# Fitting a nanobody to a greasy, charged strand surface on ribosomal protein eL33

The site poses a mixed chemical problem. Greasy side chains lie among polar ones, with basic and acidic groups close by. A binder has to cover the greasy patches without burying polar groups unpaired, and it has to place its own charges beside the right partners. The target is large ribosomal subunit protein eL33 from the TACK group of archaea, and the binder is a nanobody of 113 residues. Every structure here is a computed model, and whether a change helps or hurts binding is likewise a computer prediction that no experiment has checked.

Target, eL33: MIRAPGLIISFRRGPRYQYNRQVLIKILDENIPRRSLVGARVEYVDKHGNRYVGRIVRVHGKGWNNVYRAIFYHGLPGQAINSRVVVIKK

Starting nanobody: EVQLVESGGGVVQPGGSLRLSCVASRIDVRSTVMAWYRQTPGNQRDWLATIRRDGVIDYADSVKGRFTVSRDNAKNTVYLQMNSLRPEDTALYYCRDLIKDYWGQGTLVTVSS

Backbone model:
Amino acid sequence: MIRAPGLIISFRRGPRYQYNRQVLIKILDENIPRRSLVGARVEYVDKHGNRYVGRIVRVHGKGWNNVYRAIFYHGLPGQAINSRVVVIKK
Amino acid sequence: EVQLVESGGGVVQPGGSLRLSCVASRIDVRSTVMAWYRQTPGNQRDWLATIRRDGVIDYADSVKGRFTVSRDNAKNTVYLQMNSLRPEDTALYYCRDLIKDYWGQGTLVTVSS
């Protein structure tokens, strides 16, 4: 079971209704093998204690910068940019 | 190009304290996410803490309560105050610009009797 700290570094814009559900996440733990977190659960907790859940869906680029694309099940608040997340893979 | 220079490392006894500095050049520390890492021999770098643009700070569980990050915007400097140091804290300490992915050269902290 892996619990890794990550950082939301950007929102990805979609052409439709949800601008704030797809994000890029940089993994802060340099000891986790690159490219290994596809399928992992992502959790963000805002300053009010609200919990948001998503999944890592793919490696971003070639994965050398430890960045992944993730999709949250619900839209994130704008202040989530540059916020810490926890990435969990069993 | 961004330059990050760490300083303040040294030798200290267990239970002691040190304050590390990271002076940034050619980037404003307020415009990015700055982080502290450390590296022991034979291992990769471990994340310790981040400070976001808005000043919110996050810590790794291993250092929470003992280490404190602060930022002096006028000096373009990020600090790591390390208290209650243990031999396990012996490492080379780095600051990092997480957005541009740039590292400093590191400053050595040795905790030993």

Binder residues are numbered sequentially along the chain, not by an antibody scheme. On the target, strand residues P5, G6, L7, I8, I9, K26, N82, S83 and R84 form most of the site, and loop residues L28, D29, E30, N31 and I81 complete it.

In the starting model, binder V33 and L98 cover target L7, with L98 also reaching L28. Binder W47 lies against P5, L28 and R84. Charge pairs join binder R96 to target E30 and binder D101 to target K26, although R96 also sits near K26, a like charge. Framework residues Y37 and D46 hydrogen-bond to the L28 backbone and to N31. This design is the first template.

## R to L at position 52, R to H at position 53

Both substitutions fall in CDR2. In the template, R52 lies against target N82 and S83 and hydrogen-bonds to S83, while R53 makes only slight contact with N82.

The variant is predicted to bind worse, so the template stays. The model gives no reliable placement for either new side chain. One plausible cost is at position 52, where leucine cannot replace arginine's hydrogen bond to S83, but the two changes are not separated.

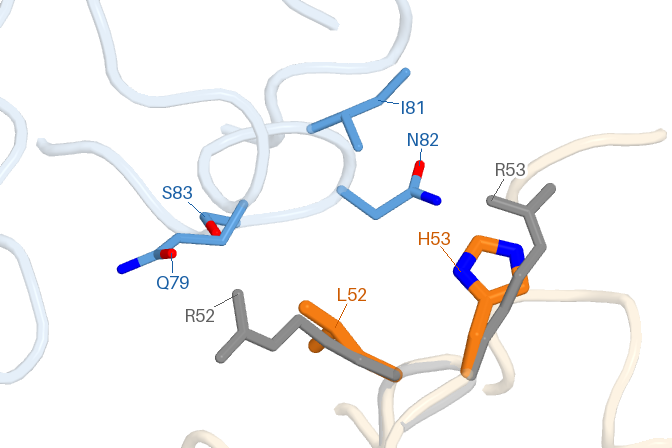
R52L and R53H near target Q79, I81, N82 and S83, with the old side chains in gray, the new ones in orange and the target residues in blue. These views use one predicted model apiece and draw its polar contacts as dashes; the description keeps to bonds found in a majority of the models.

## R to L at position 53, Y to F at position 59, D to L at position 101

R53 again starts with its slight contact to target N82. Y59 hydrogen-bonds to R84 through its own backbone, and D101, in CDR3, forms a salt bridge with K26.

The combination is predicted to be strongly deleterious, and the template is kept. No dependable pose is available. Leucine at 101 cannot pair with the lysine's charge, which probably contributes, though three substitutions share the result.

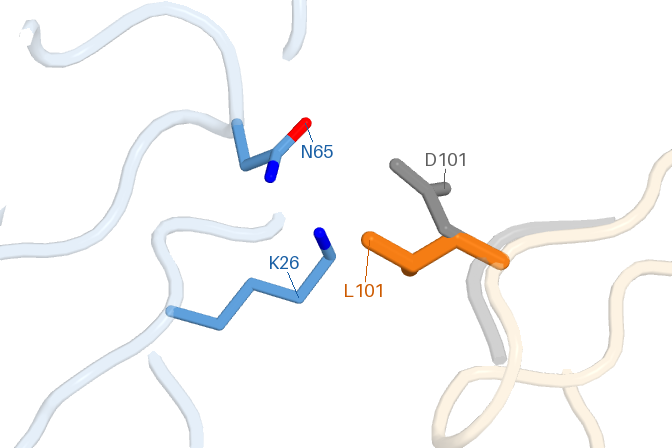
D101L beside target K26 and N65.

## R to N at position 53, L to R at position 98

Here R53 becomes a shorter polar residue. The CDR3 residue L98, which covers target L7 and L28, becomes a long, positively charged one.

A large predicted loss follows, and the template does not change. The new contacts cannot be read with confidence. A likely problem is arginine at 98, which puts a positive charge where a greasy side chain had been, in a region that already holds target K26. R53N cannot be excluded as a contributor.

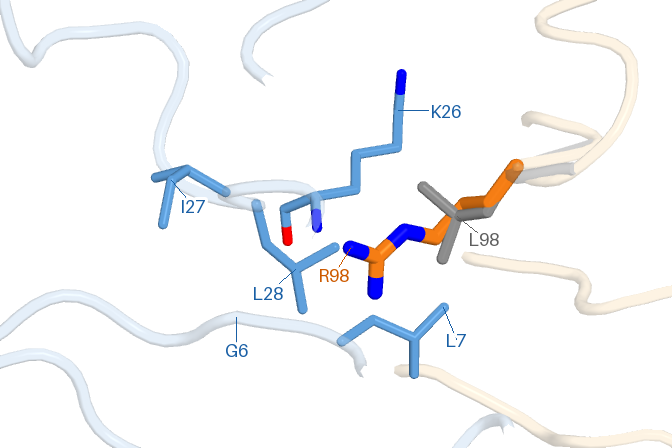
L98R among target G6, L7, K26, I27 and L28.

## R to Y at position 52, I to L at position 99

R52 is once more the residue that lies on target N82 and S83 and hydrogen-bonds to S83. I99, in CDR3, makes faint contact with I9 and N82.

This variant is predicted to bind far better, and it becomes the template. Y52 now lies against target L7 and R84, and L99 covers L7 and N82. Binder Q44 loses its contact with N31, and W47 loses R84. The likely gain is better cover of the greasy L7, which both new side chains touch, so neither can be credited alone.

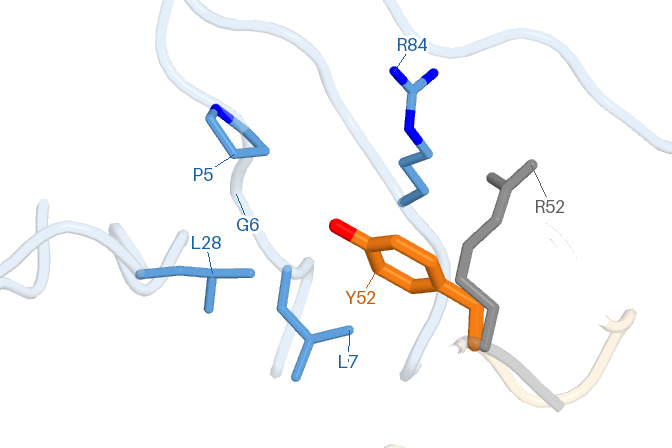
R52Y with target P5, G6, L7, L28 and R84.

## R to K at position 53, L to Y at position 99

In the new template, R53 hydrogen-bonds to the backbone of target I81, and L99 covers L7 and N82. Lysine keeps the positive charge at 53, while tyrosine brings a larger, aromatic side chain to 99.

The pair is predicted to be strongly deleterious, and the template holds. K53 has no lasting contact with the target, and Y99 keeps only a weak touch on N82. The lost cover of L7 at position 99 is a reasonable suspect, but the lost hydrogen bond at 53 accompanies it.

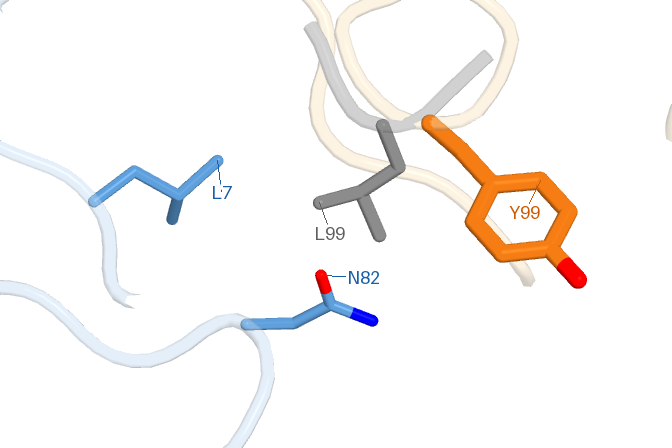
L99Y with target L7 and N82.

## R to T at position 53, I to P at position 57

R53 starts with the same hydrogen bond to the I81 backbone. I57, also in CDR2, has no lasting contact with the target.

The variant is predicted to be beneficial, and it is carried forward. Neither T53 nor P57 gains a lasting contact of its own. Around them, Y52 adds contact with target S83 and L98 adds L7, while T50 loses L28 and L99 loses L7. These mixed shifts do not explain the gain. They do suggest that the arginine's bond to I81 is dispensable.

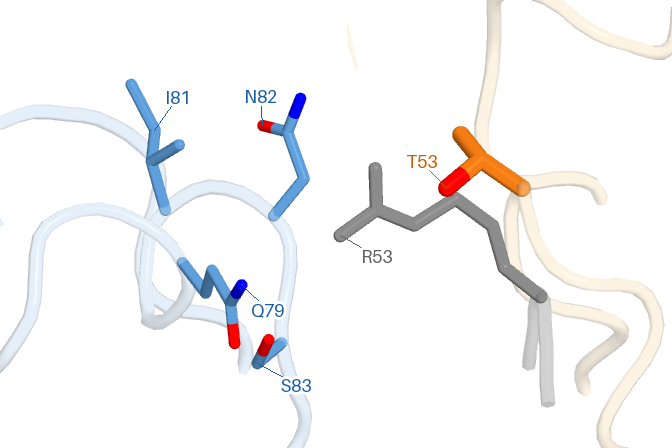
R53T near target Q79, I81, N82 and S83.

## Y to F at position 52, L to Y at position 99

Y52 now touches target L7, S83 and R84, and L99 touches N82. The first substitution removes only a hydroxyl group, and the second again puts an aromatic ring at 99.

Binding is predicted to be far worse, leaving the template in place. The interface is not modelled reliably. Tyrosine at 99 has now appeared in two strongly unfavorable combinations, which makes its bulk a suspect. The lost hydroxyl at 52 may matter too.

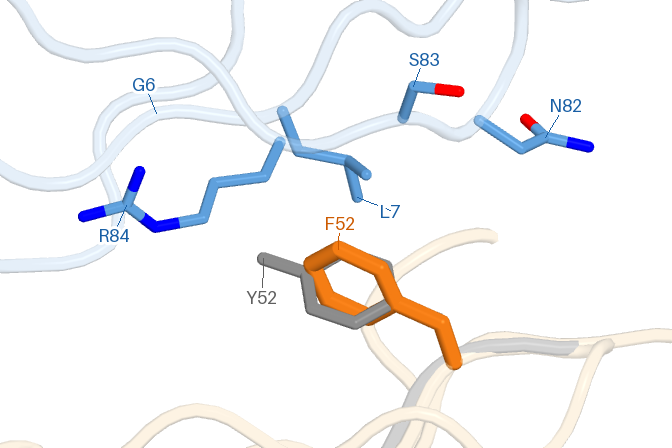
Y52F with target G6, L7, N82, S83 and R84.

## D to P at position 28, V to I at position 56

D28 lies in CDR1 and V56 in CDR2. Neither has a lasting contact with the target.

The predicted effect is neutral, and the template is retained. P28 and I56 also make no lasting contact. That fits two positions outside the working interface, where a modest change of side chain has little to disturb.

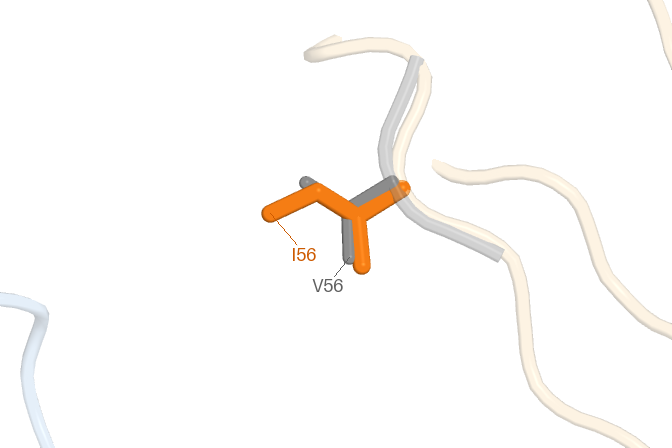
V56I, with no target residue close enough to be drawn.

## Y to R at position 52, L to I at position 99

This variant returns arginine to position 52, where Y52 touches target L7, S83 and R84. It also exchanges L99, which touches N82, for its branched isomer.

The result is a predicted loss, and the template stands. R52 regains contact with N82 and a hydrogen bond to S83, while I99 moves to I9. V33 gains N82, W47 gains R84, and L98 exchanges L7 for K26. A likely cost is that R52 gives up tyrosine's cover of L7, though isoleucine at 99 may also contribute.

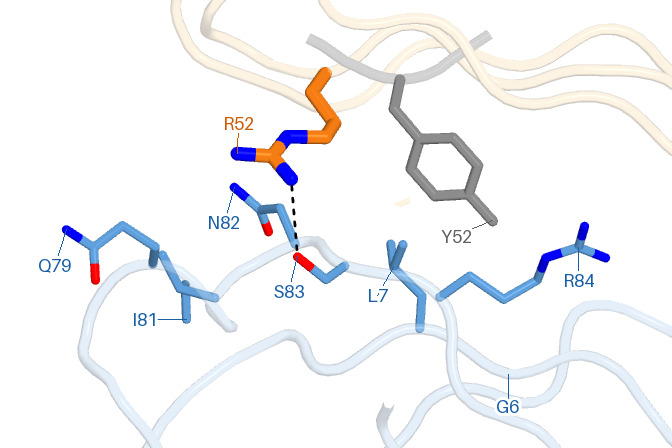
Y52R with target G6, L7, Q79, I81, N82, S83 and R84.

## D to T at position 58, D to Q at position 101

Both substitutions remove a negative charge. D58 forms a salt bridge with target R84, and D101 forms one with K26.

The variant is predicted to be deleterious, so the template remains. T58 lies against P5 instead, and Q101 only grazes K26. T50 regains L28, Y52 hydrogen-bonds to the G6 backbone and L99 regains L7, but L98 loses L28. The two lost charge pairs may outweigh these gains, and the test cannot say which matters more.

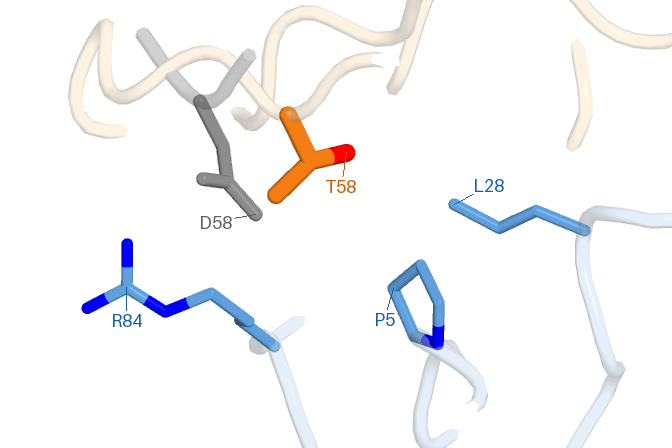
D58T with target P5, L28 and R84.

## D to S at position 58, L to G at position 98, L to R at position 99

D58 again begins in its salt bridge with target R84. L98 covers L7 and L28, and L99 touches N82. The variant removes a charge, removes a greasy side chain and adds a long basic one.

Together the changes bring a predicted gain, and this design becomes the template. R99 hydrogen-bonds to the I9 backbone and to N82 while lying against both residues. S58 and G98 keep only slight contacts. V33 gains N82, T50 gains L28 and Y52 gains a hydrogen bond to the G6 backbone, while W47 loses L28. The new polar bonds at 99 are a likely source of the gain, but no variant isolates them.

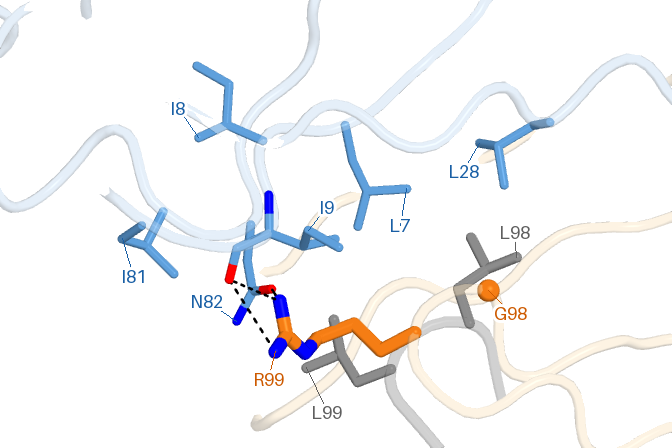
L99R and L98G with target L7, I8, I9, L28, I81 and N82.

## Y to L at position 52, R to S at position 99

Y52 now hydrogen-bonds to the target's G6 backbone and touches L7, S83 and R84. R99 carries the bonds to I9 and N82. Leucine is greasy but cannot hydrogen-bond, and serine is polar but short.

A large predicted loss results, and the template is unchanged. The new pose is not trustworthy. Serine is probably too small to replace arginine's broad contact, and leucine loses tyrosine's polar group, so both positions remain suspects.

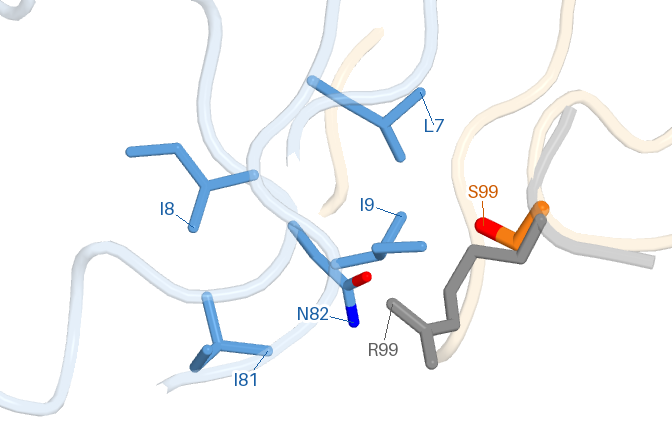
R99S with target L7, I8, I9, I81 and N82.

## V to H at position 33, T to Q at position 53, R to M at position 99

V33, in CDR1, covers target L7 and N82. T53 now touches N82, and R99 keeps its hydrogen bonds to I9 and N82.

This variant is predicted to bind far worse, and the template stays. H33 and Q53 both hydrogen-bond to N82, and H33 still touches L7. M99 lies against I9 and N82 without arginine's hydrogen bonds. Elsewhere, D54 forms a salt bridge with R84, V56 touches R84 and W47 exchanges P5 for D29. T50 loses L28, and Y52 loses its bond to G6. The lost polar bonds at 99 are one possible reason, but the many gains leave the size of the drop unexplained.

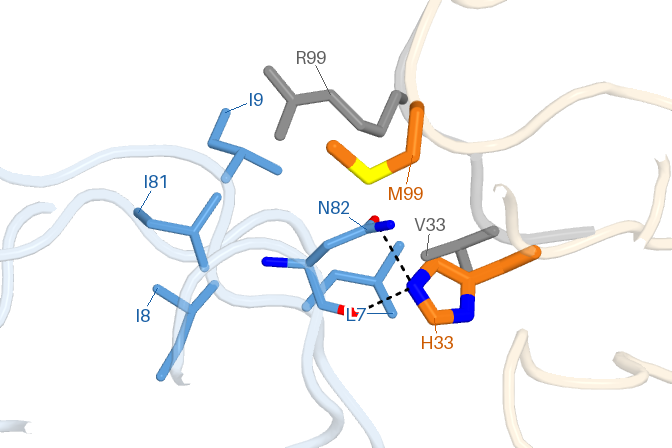
R99M and V33H with target L7, I8, I9, I81 and N82.

## Y to T at position 52, S to D at position 58, G to R at position 98

Y52 is still bound to the G6 backbone and touching target L7, S83 and R84. S58 barely meets R84, and G98 has slight contacts with L7, K26 and L28.

The prediction is strongly deleterious, and the template is kept. No new contact can be assigned with confidence. Arginine at 98 again places positive charge near K26, a plausible source of repulsion, while threonine at 52 removes the aromatic ring. The two effects cannot be divided.

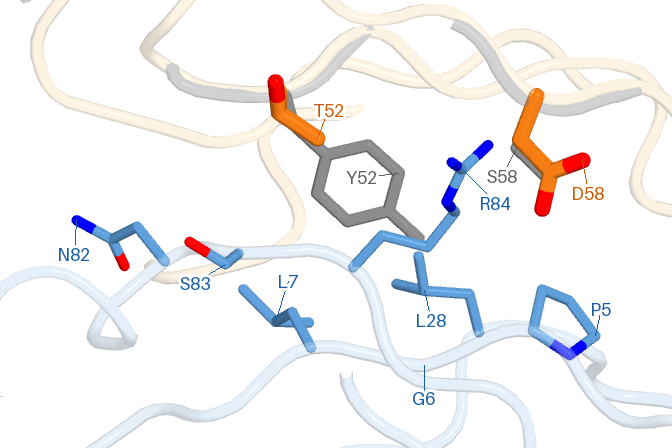
Y52T and S58D with target P5, G6, L7, L28, N82, S83 and R84.

## V to Y at position 33, Y to T at position 52, V to D at position 56

V33 covers target L7 and N82, Y52 keeps its contacts with G6, L7, S83 and R84, and V56 has no lasting contact. The variant enlarges position 33 and shrinks position 52.

Binding is again predicted to be far worse, so the template does not move. The modelled pose is too uncertain to interpret. Losing the aromatic ring at 52 is a sensible suspect, with the added bulk at 33 as another.

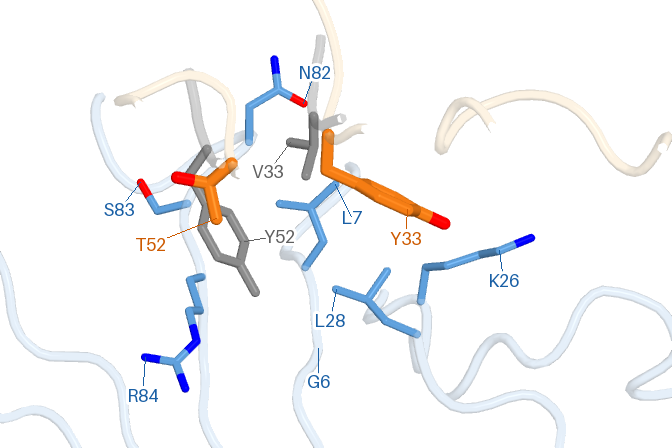
Y52T and V33Y with target G6, L7, K26, L28, N82, S83 and R84.

## V to N at position 33, T to L at position 53

Here the greasy V33, over target L7 and N82, becomes polar. The polar T53, touching N82, becomes greasy.

The exchange carries a large predicted loss, and the template remains. Neither new side chain is placed reliably. Asparagine is a poor match for the greasy L7, which may explain part of the loss, but leucine at 53 was not tested separately.

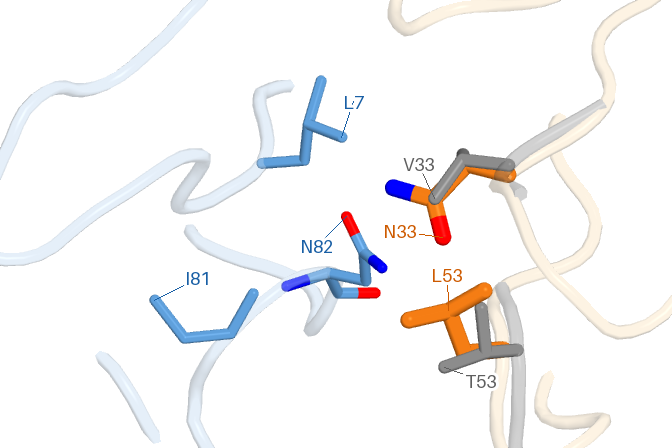
V33N and T53L with target L7, I81 and N82.

## V to D at position 56, P to D at position 57

Neither V56 nor P57 has a lasting contact with the target. The variant puts two negative charges into this part of CDR2.

It is predicted to be neutral, so the template is retained. D56 forms a salt bridge with target R84, and the backbone of D57 hydrogen-bonds to the same residue. W47 gains D29, S58 gains P5 and the G98 backbone bonds to K26. T50 loses L28, however, and Y52 loses its bond to G6. The losses may offset the new charge pairing.

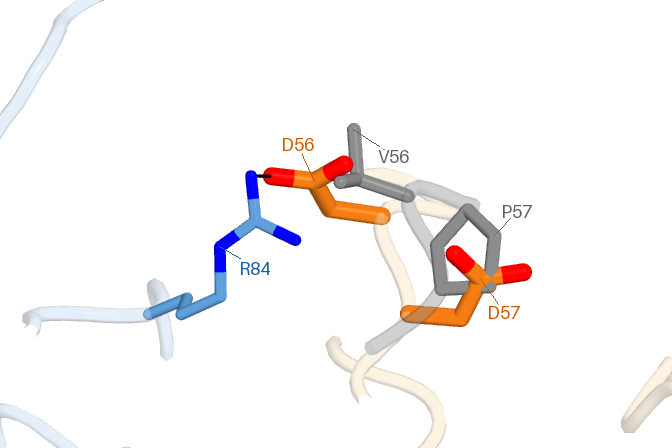
V56D and P57D with target R84.

## Y to K at position 52, V to I at position 56, R to K at position 99

Y52 and R99 hold their hydrogen bonds and close contacts with the target, while V56 has none that lasts. Lysine keeps the positive charge at 99 and introduces one at 52.

The combination is predicted to be strongly deleterious, and the template stands. Its pose is not resolved with confidence. Lysine at 52 removes the aromatic ring and adds positive charge near target R84, a likely cost, though the change at 99 may share it.

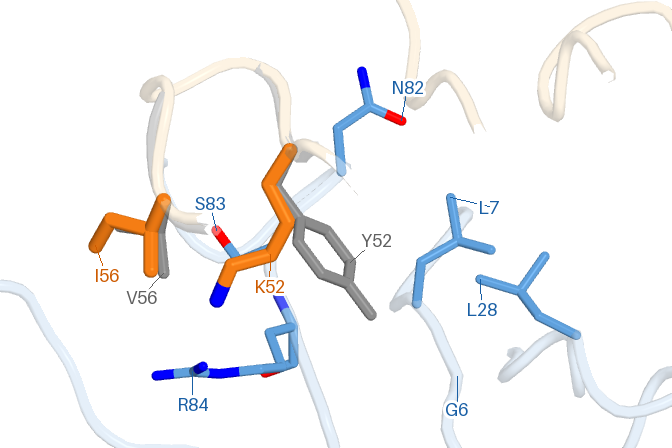
Y52K and V56I with target G6, L7, L28, N82, S83 and R84.

## D to L at position 54, P to L at position 57

Neither CDR2 residue has a lasting contact with the target in the template. Both become leucine.

Even so, a large loss is predicted, and the template is unchanged. No reliable new pose emerges, and the earlier contacts do not explain the drop.

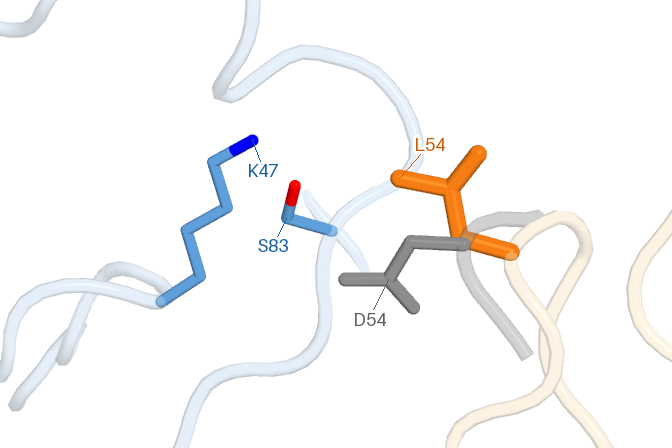
D54L with target K47 and S83.

## The best design

The best predicted design is the one that introduced S58, G98 and R99. It also carries Y52, T53 and P57 from earlier steps, and it is predicted to bind far better than the starting nanobody.

Final nanobody: EVQLVESGGGVVQPGGSLRLSCVASRIDVRSTVMAWYRQTPGNQRDWLATIYTDGVPSYADSVKGRFTVSRDNAKNTVYLQMNSLRPEDTALYYCRDGRKDYWGQGTLVTVSS

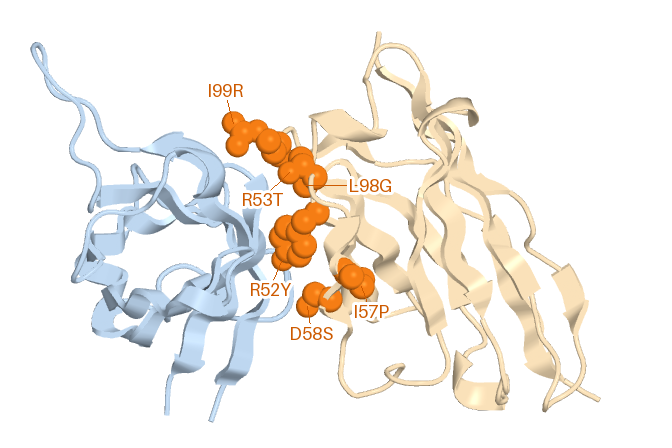
The whole final complex, with the target in pale blue, the binder in pale orange and the side chains that differ from the start shown as orange spheres.

## What this target wants from a binder

The predictions favor tyrosine at position 52. It covers target L7, S83 and R84 and can hydrogen-bond to the G6 backbone. Phenylalanine, arginine, leucine, threonine and lysine there all came in variants predicted to be worse, each with other changes. An aromatic ring with a polar group is therefore the best-supported choice, not a proven requirement.

Position 99 appears to want reach together with hydrogen bonding, and arginine offers both to I9 and N82. Leucine served an earlier template. Tyrosine, isoleucine, serine, methionine and lysine all appeared in losing combinations. At position 33, the small, greasy valine suits L7 and N82, and histidine, tyrosine and asparagine each accompanied a large predicted loss.

Charge placement also matters. Keeping D101 opposite target K26 is favored, since both variants that removed it were predicted to be worse. Arginine at 98 is best avoided: it came with a large loss whether it replaced leucine or glycine. R96, facing E30, and the framework contacts from Y37, D46 and W47 were never varied, so keeping them is prudent but untested.

Threonine at 53 is a reasonable default, and the greasy leucine there fell in two losing variants. Positions 28 and 56 look tolerant. Position 57 accepted proline and aspartate, but leucine there, paired with leucine at 54, is a combination to avoid. At 58, the salt bridge to R84 seems dispensable in the final setting, because serine arrived with a predicted gain. Most of these substitutions were tested in groups, so single changes to the final design would be the clearest next step.